Side-chain swaps in a minibinder against RfbM

The target is the mannose-1-phosphate guanylyltransferase RfbM, or possibly one domain of it.

Target sequence: MKPVVKQAAGLEARPVERGEKAFIQVLIGPEDGAPHFILRKFTLLPGGRIPKHKHPTIEHEQYVLSGRMKVLLGDEVREVQAGQTVFIPPETPHAYVNEGEEPVEFLCIIPKTSAYATEWLE

Starting 64-residue minibinder: RRLTREEEERERAFYQYAAFYLYLAIEAARRGDREEYDAYYEEFERYYREYLANGGPPYPDFNV

In silico complex, binder last:
Amino acid sequence: MKPVVKQAAGLEARPVERGEKAFIQVLIGPEDGAPHFILRKFTLLPGGRIPKHKHPTIEHEQYVLSGRMKVLLGDEVREVQAGQTVFIPPETPHAYVNEGEEPVEFLCIIPKTSAYATEWLE
Amino acid sequence: RRLTREEEERERAFYQYAAFYLYLAIEAARRGDREEYDAYYEEFERYYREYLANGGPPYPDFNV
């Protein structure tokens, strides 16, 4: 395995499954030879959303880079903004919505696992 | 299914245009330029639709 430095702006951004105006970039992951974790960046444009879902086996560690948004965490809606971190345990329902007029960007780490799965709740 | 070289080049080109306009849309949104945001986002959607129609996968692995 070799160290790598990459520019995020040049990395592929794709729509999030079932999302609206929500995009994901895999920043560091399997294509880099990363053995344990996948580092991703999400962008929610104004009005962007990711519908309610949960993962049976994976967790998320998230860091909000810019903007503010509402996040469903379990059965509570919280507002998060740049500088805050979010931990989402396995089996925890979560959803994201950007009701503002500026982009929201956040990093998200997941484990690299063959058990990755998503259960959509809406 | 196997794509020809020409089909692969077209898919890649549509993706590259889509990515370019998405970048511009994000930057316009950061500036609060609603007119540019709307225009760039529309171009992103047009090229992304072509990308999908030409066999582009809709999501990466690890998409949520």

All structures and outcomes here are computed predictions, and none has been verified by experiment.

The first candidate makes the swaps L22N, Y59P and F62I in the starting design, which serves as the template until another outranks it. Binder L22 rests against target F23, Y59 against target E17, and F62 among target P30, I38, I110 and Y116. The candidate ranks far worse and cannot be placed reliably on the target. Lost hydrophobic contact is a plausible cause, but the three effects cannot be separated.

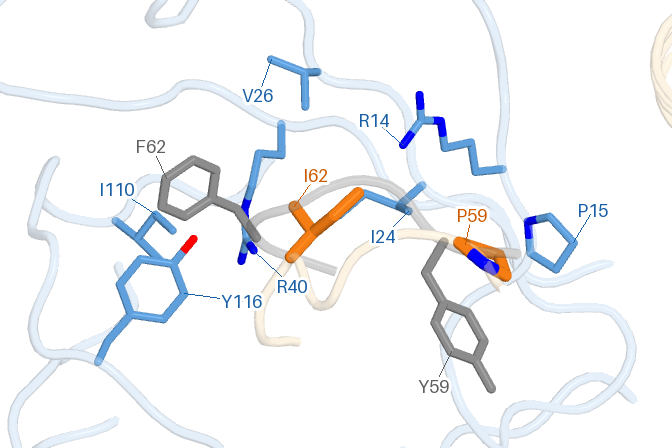
F62I and Y59P near target R14, I24, R40, I110 and Y116, with old side chains in gray, new ones in orange and target residues in blue. Each close-up shows one of several predicted models, with close polar atoms joined by dashes; some don't hold up in repeat predictions, and the text doesn't count them.

Y15W, L22F and Y41Q alter both binder helices. In the first, Y15 touches target E12 and L22 touches target F23; in the second, Y41 lies across target K21, F23 and L45. Binding is predicted to be much weaker, and no dependable arrangement emerges. The larger rings may crowd the interface, or glutamine may cover less of it than tyrosine.

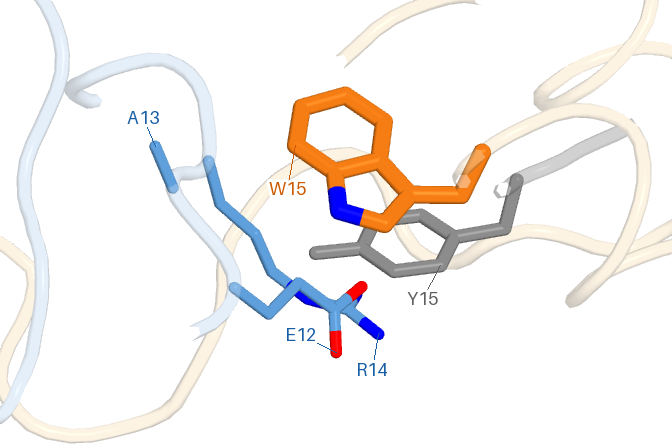
Y15W beside target E12, A13 and R14.

N63S changes a residue in the binder's C-terminal tail that only grazes target V16, E17, I24, R40, F42 and Y116. The ranking is about the same, so the template stays. Serine forms a hydrogen bond to the backbone of target E17, which perhaps just replaces one to water.

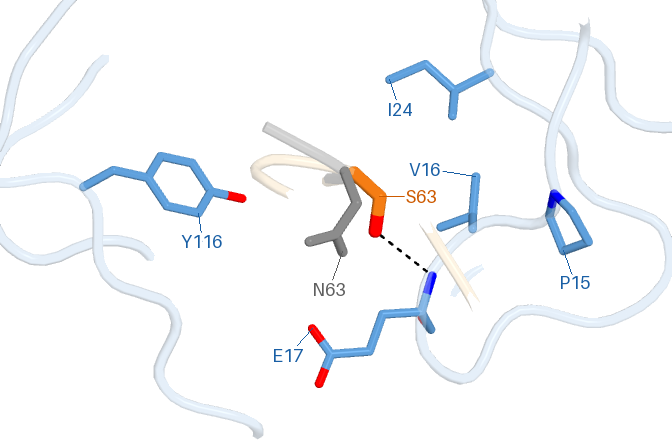
N63S with target V16, E17, I24 and Y116.

The next candidate pairs L22E, at the leucine facing target F23, with N63V at the same loosely engaged asparagine. The pair is predicted to destabilize the complex greatly, leaving the binder's position uncertain. A carboxylate would be a poor partner for the phenyl ring, although the valine may also contribute.

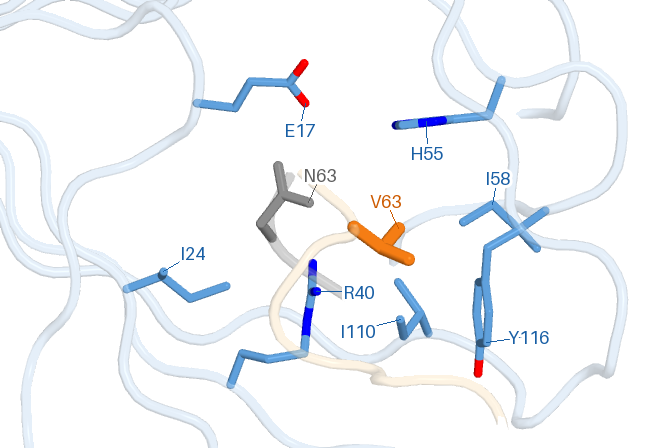
N63V among target E17, I24, R40, H55 and Y116.

N63K puts lysine in place of the asparagine that skims target E17 and R40. It ranks worse, with no trustworthy placement from which to read contacts. The long, positive side chain may be harder to accommodate near target R40 than asparagine or serine.

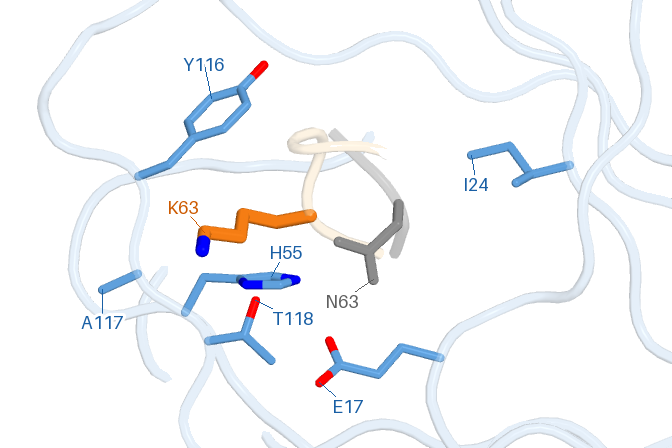
N63K near target E17, H55, Y116 and T118.

I26E replaces a first-helix isoleucine that leans on target T43 and L45. This candidate is predicted to bind more weakly, and its binding mode is unresolved. Glutamate probably pays to shed water against a largely nonpolar patch that offers no compensating charge.

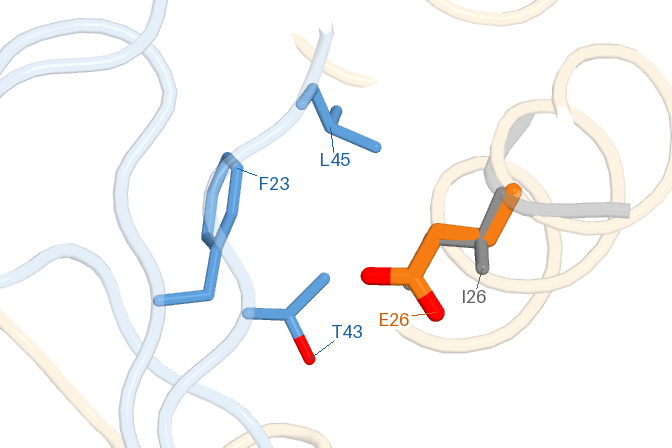
I26E overlaid on the template's pose, beside target F23, T43 and L45.

Y51F and V64Q come together. Binder Y51 hydrogen-bonds to target R14, while the terminal V64 touches target H53, H55, T118 and W120 and bonds through its backbone to target R40 and Y116. The candidate ranks about level with the template and is not adopted. F51 still lies against target R14, which gains hydrogen bonds from binder Y48 and the binder P58 backbone. Q64 moves to target P30, K112 and T113, and binder F62 loses its backbone bond to target R40. These gains and losses may roughly cancel.

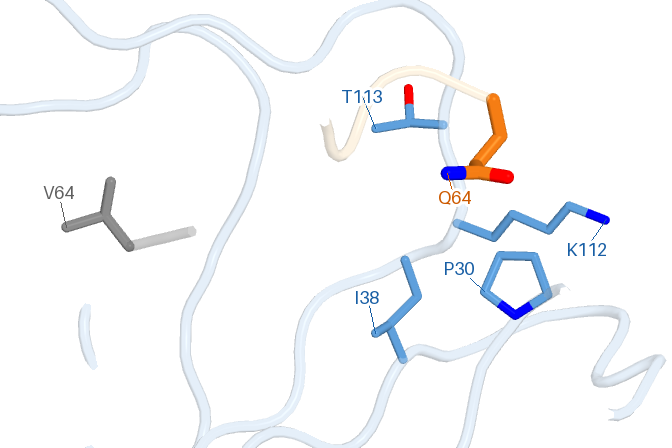
V64Q near target P30, I38, K112 and T113, with the old binder overlaid on the new pose.

Y15L, I26A and P60S replace the tyrosine against target E12, the isoleucine against target T43 and L45, and the tail proline against target R14 and I24. The combination ranks better and becomes the template. L15 reaches target E12 and R14, A26 meets target P103, and S60 keeps only faint contact. Binder A19 and L22 pick up target E12 and L45, respectively, and the binder N63 backbone bonds to target Y116. Smaller side chains may let the first helix settle more snugly, though no single swap can be credited.

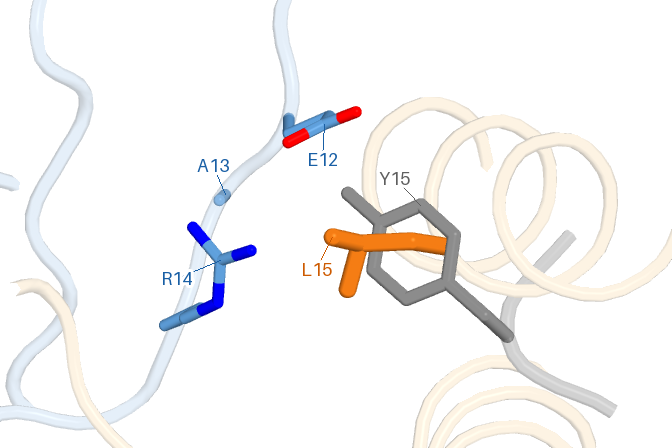
Y15L alongside target E12, A13 and R14.

R12K exchanges a first-helix arginine that forms a salt bridge with target E12 in this template. Predicted binding is essentially unchanged, and arginine is retained. Lysine makes no persistent contact with the target, which suggests that the salt bridge contributes little.

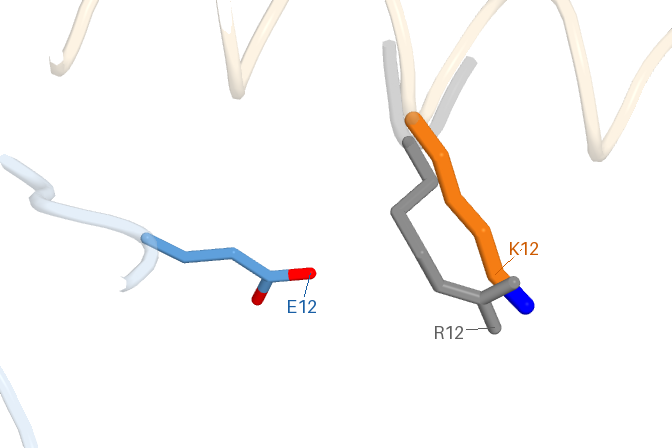
Binder swap R12K opposite target E12.

R30M, F44Y and Y51K follow. Binder R30 forms a salt bridge with target E105, hydrogen-bonds to target S66 and touches target P103; on the second helix, F44 contacts target F23 and Y51 bonds to target R14. The candidate ranks far worse and finds no well-defined position. Methionine cannot keep the salt bridge, and lysine would bring a positive charge toward target R14, so either could be responsible.

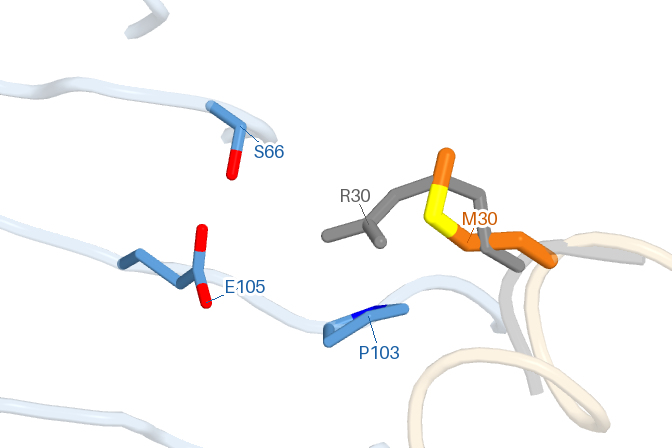
R30M with target S66, P103 and E105.

Another candidate combines Y37F, S60P and F62Y. Second-helix Y37 touches target L45, S60 brushes target R14, I24 and V26, and F62 nestles among target V26, P30, I38 and I110. Together the swaps are predicted to destabilize the complex. F37 adds target P46, P60 sits more firmly on its neighbors, and Y62 hydrogen-bonds to the backbone of target T113. However, binder A19, L22 and A26 lose their respective contacts with target E12, L45 and P103, so the local gains may come at the expense of the first helix's fit.

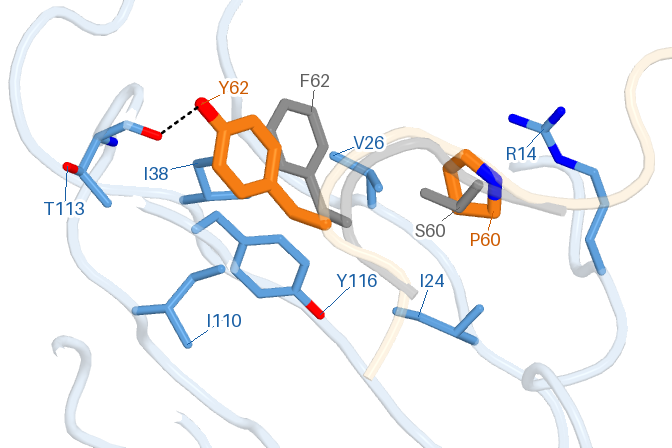
F62Y and S60P with target R14, I24, V26, I38, T113 and Y116.

A19S adds a hydroxyl to the first-helix alanine beside target E12. The candidate is predicted to bind more tightly and takes over as the template. Serine keeps that contact and hydrogen-bonds to the backbone of target A13. A short polar side chain seems well matched to the exposed backbone of this target loop, apparently outweighing some packing lost at binder L22, F62 and V64.

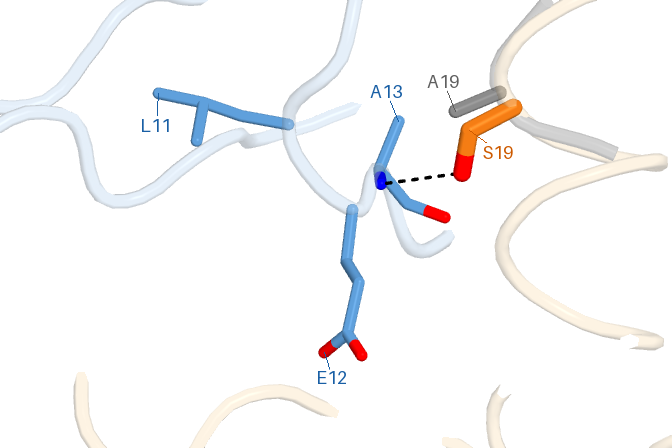
A19S next to target L11, E12 and A13.

F44Y now appears alone, at the binder ring that meets target F23. The ranking hardly moves, and the swap is not kept. Tyrosine preserves the contact, so the ring probably matters more than the hydroxyl. This also points toward R30M or Y51K as the source of the earlier large loss.

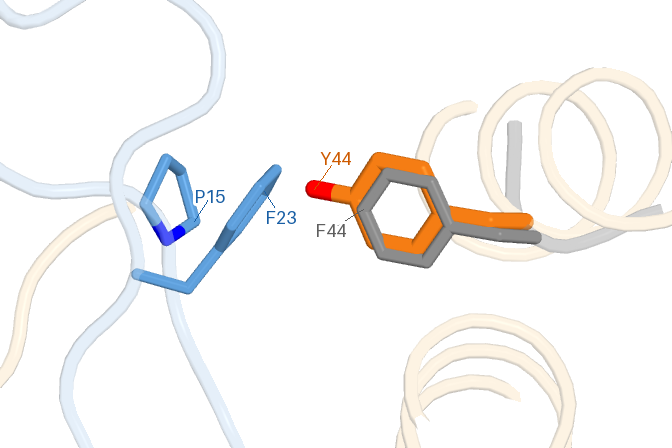
F44Y beside target P15 and F23.

V64Q on its own replaces the terminal valine, which here touches target H55, I58, I110 and Y116. The predicted stability of the complex stays about the same, as does the choice of template. Glutamine keeps target I58 and Y116 and the backbone bond to target R40, and adds a hydrogen bond to target T118. That bond may just offset the lost nonpolar contact.

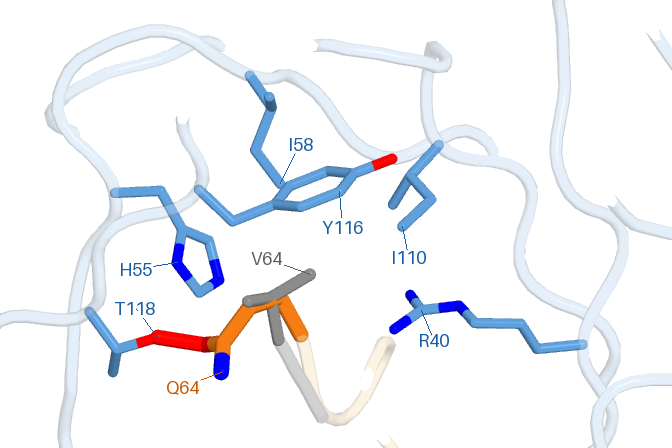
V64Q among target R40, H55, I58, I110, Y116 and T118.

Y48F removes the hydroxyl from a second-helix tyrosine lying against target P15. It ranks on a par with the template, which is retained. Phenylalanine meets the same proline, consistent with a contact made by the ring.

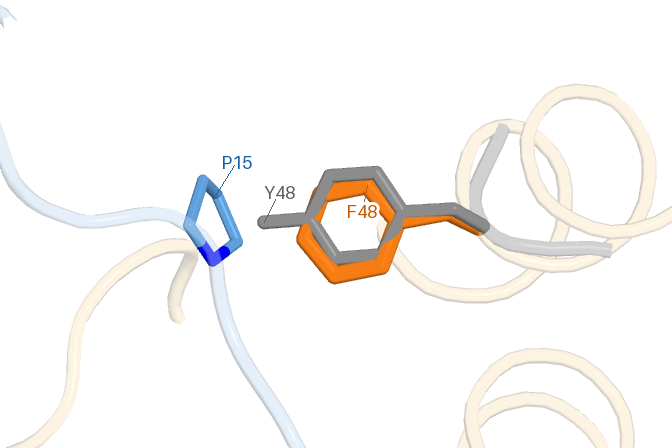
Y48F facing target P15.

L22V and V64Q together shorten the leucine against target F23 and again replace the valine near target I58 and Y116. The pair is predicted to stabilize the complex, and both swaps enter the template. V22 still touches target F23, Q64 again bonds to target T118, and binder Y41 regains an earlier contact with target K21. Because V64Q alone makes little difference in the same background, the gain likely comes from L22V or from the combination. A compact nonpolar residue may let the helices seat better, though the contacts do not settle this.

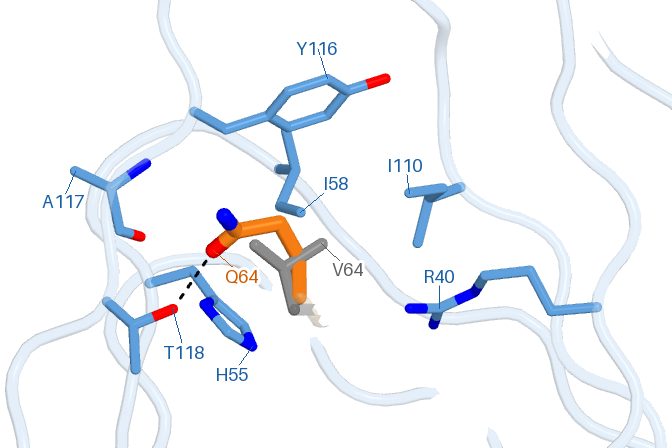
V64Q with target R40, I58, Y116 and T118.

A26L and Y51E change the alanine touching target P103 and the tyrosine bonded to target R14. Much weaker binding is predicted. L26 spreads over target T43, L45, P103 and E105, but E51 finds no steady partner, despite carrying the opposite charge to target R14. Binder S19 loses its packing against target A13, and binder R30 leaves target P103 and approaches the like charge of target K41. Leucine may wedge the helix out of place, and losing the ring at binder position 51 may also be costly.

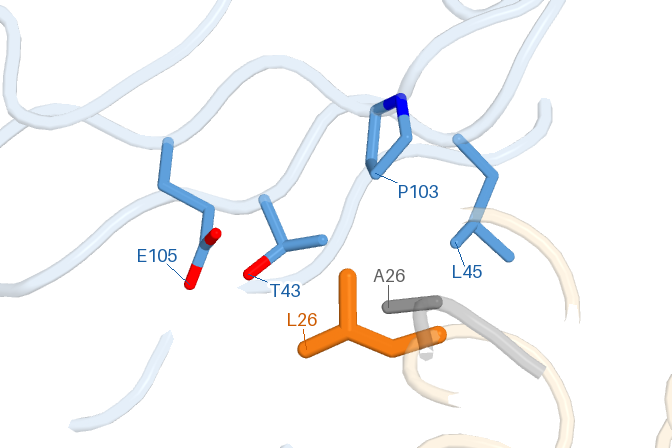
A26L with target T43, L45, P103 and E105.

Y48W enlarges the binder ring that lies against target P15. With no appreciable change in rank, it is left out. Tryptophan contacts the same proline, which suggests that a single ring already covers the useful surface.

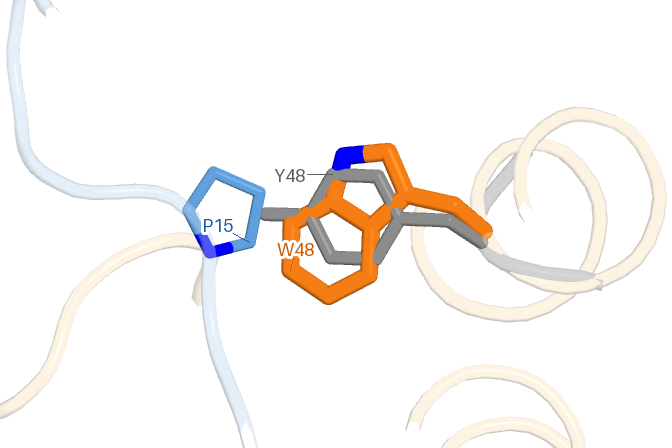
Y48W facing target P15.

The best design overall carries Y15L, A19S, L22V, I26A, P60S and V64Q. It ranks far better than the starting design, and its interface is predicted with confidence.

Final sequence: RRLTREEEERERAFLQYASFYVYLAAEAARRGDREEYDAYYEEFERYYREYLANGGPPYSDFNQ

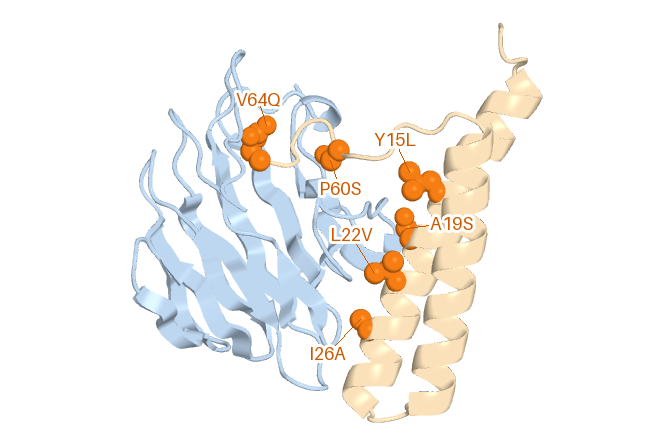
The whole final complex, with the target in pale blue, the binder in pale orange and side chains that differ from the start as orange spheres.

Against this target, the predictions favor compact side chains along the binder's first helix: leucine at 15 against target E12 and R14, serine at 19 bonded to the target A13 backbone, valine at 22 on target F23, and alanine at 26 beside target P103. Only the serine's benefit is shown by a lone swap. Binder R30 pairs with target E105 and appears worth keeping, whereas the salt bridge from binder R12 seems dispensable.

On the binder's second helix, the favored designs keep aromatic rings at 37 and 41 over target L45, at 44 on target F23, at 48 on target P15 and at 51 beside target R14. The choice among the rings tried matters little at 44 and 48. In the tail, they retain F62 among target V26, P30, I38 and Y116, along with backbone bonds from binder positions 62 and 64 to target R40. Binder position 63 accepts asparagine or serine, and 64 accepts valine or glutamine.

The predictions disfavor glutamate at binder position 26 and lysine at 63. Evidence from combined swaps argues, less firmly, against polar or bulky residues at 22, leucine at 26, a charge at 51, and replacing binder R30, Y41 or F62. Added local contacts can accompany weaker predicted binding, so each swap is best judged by how the whole binder sits.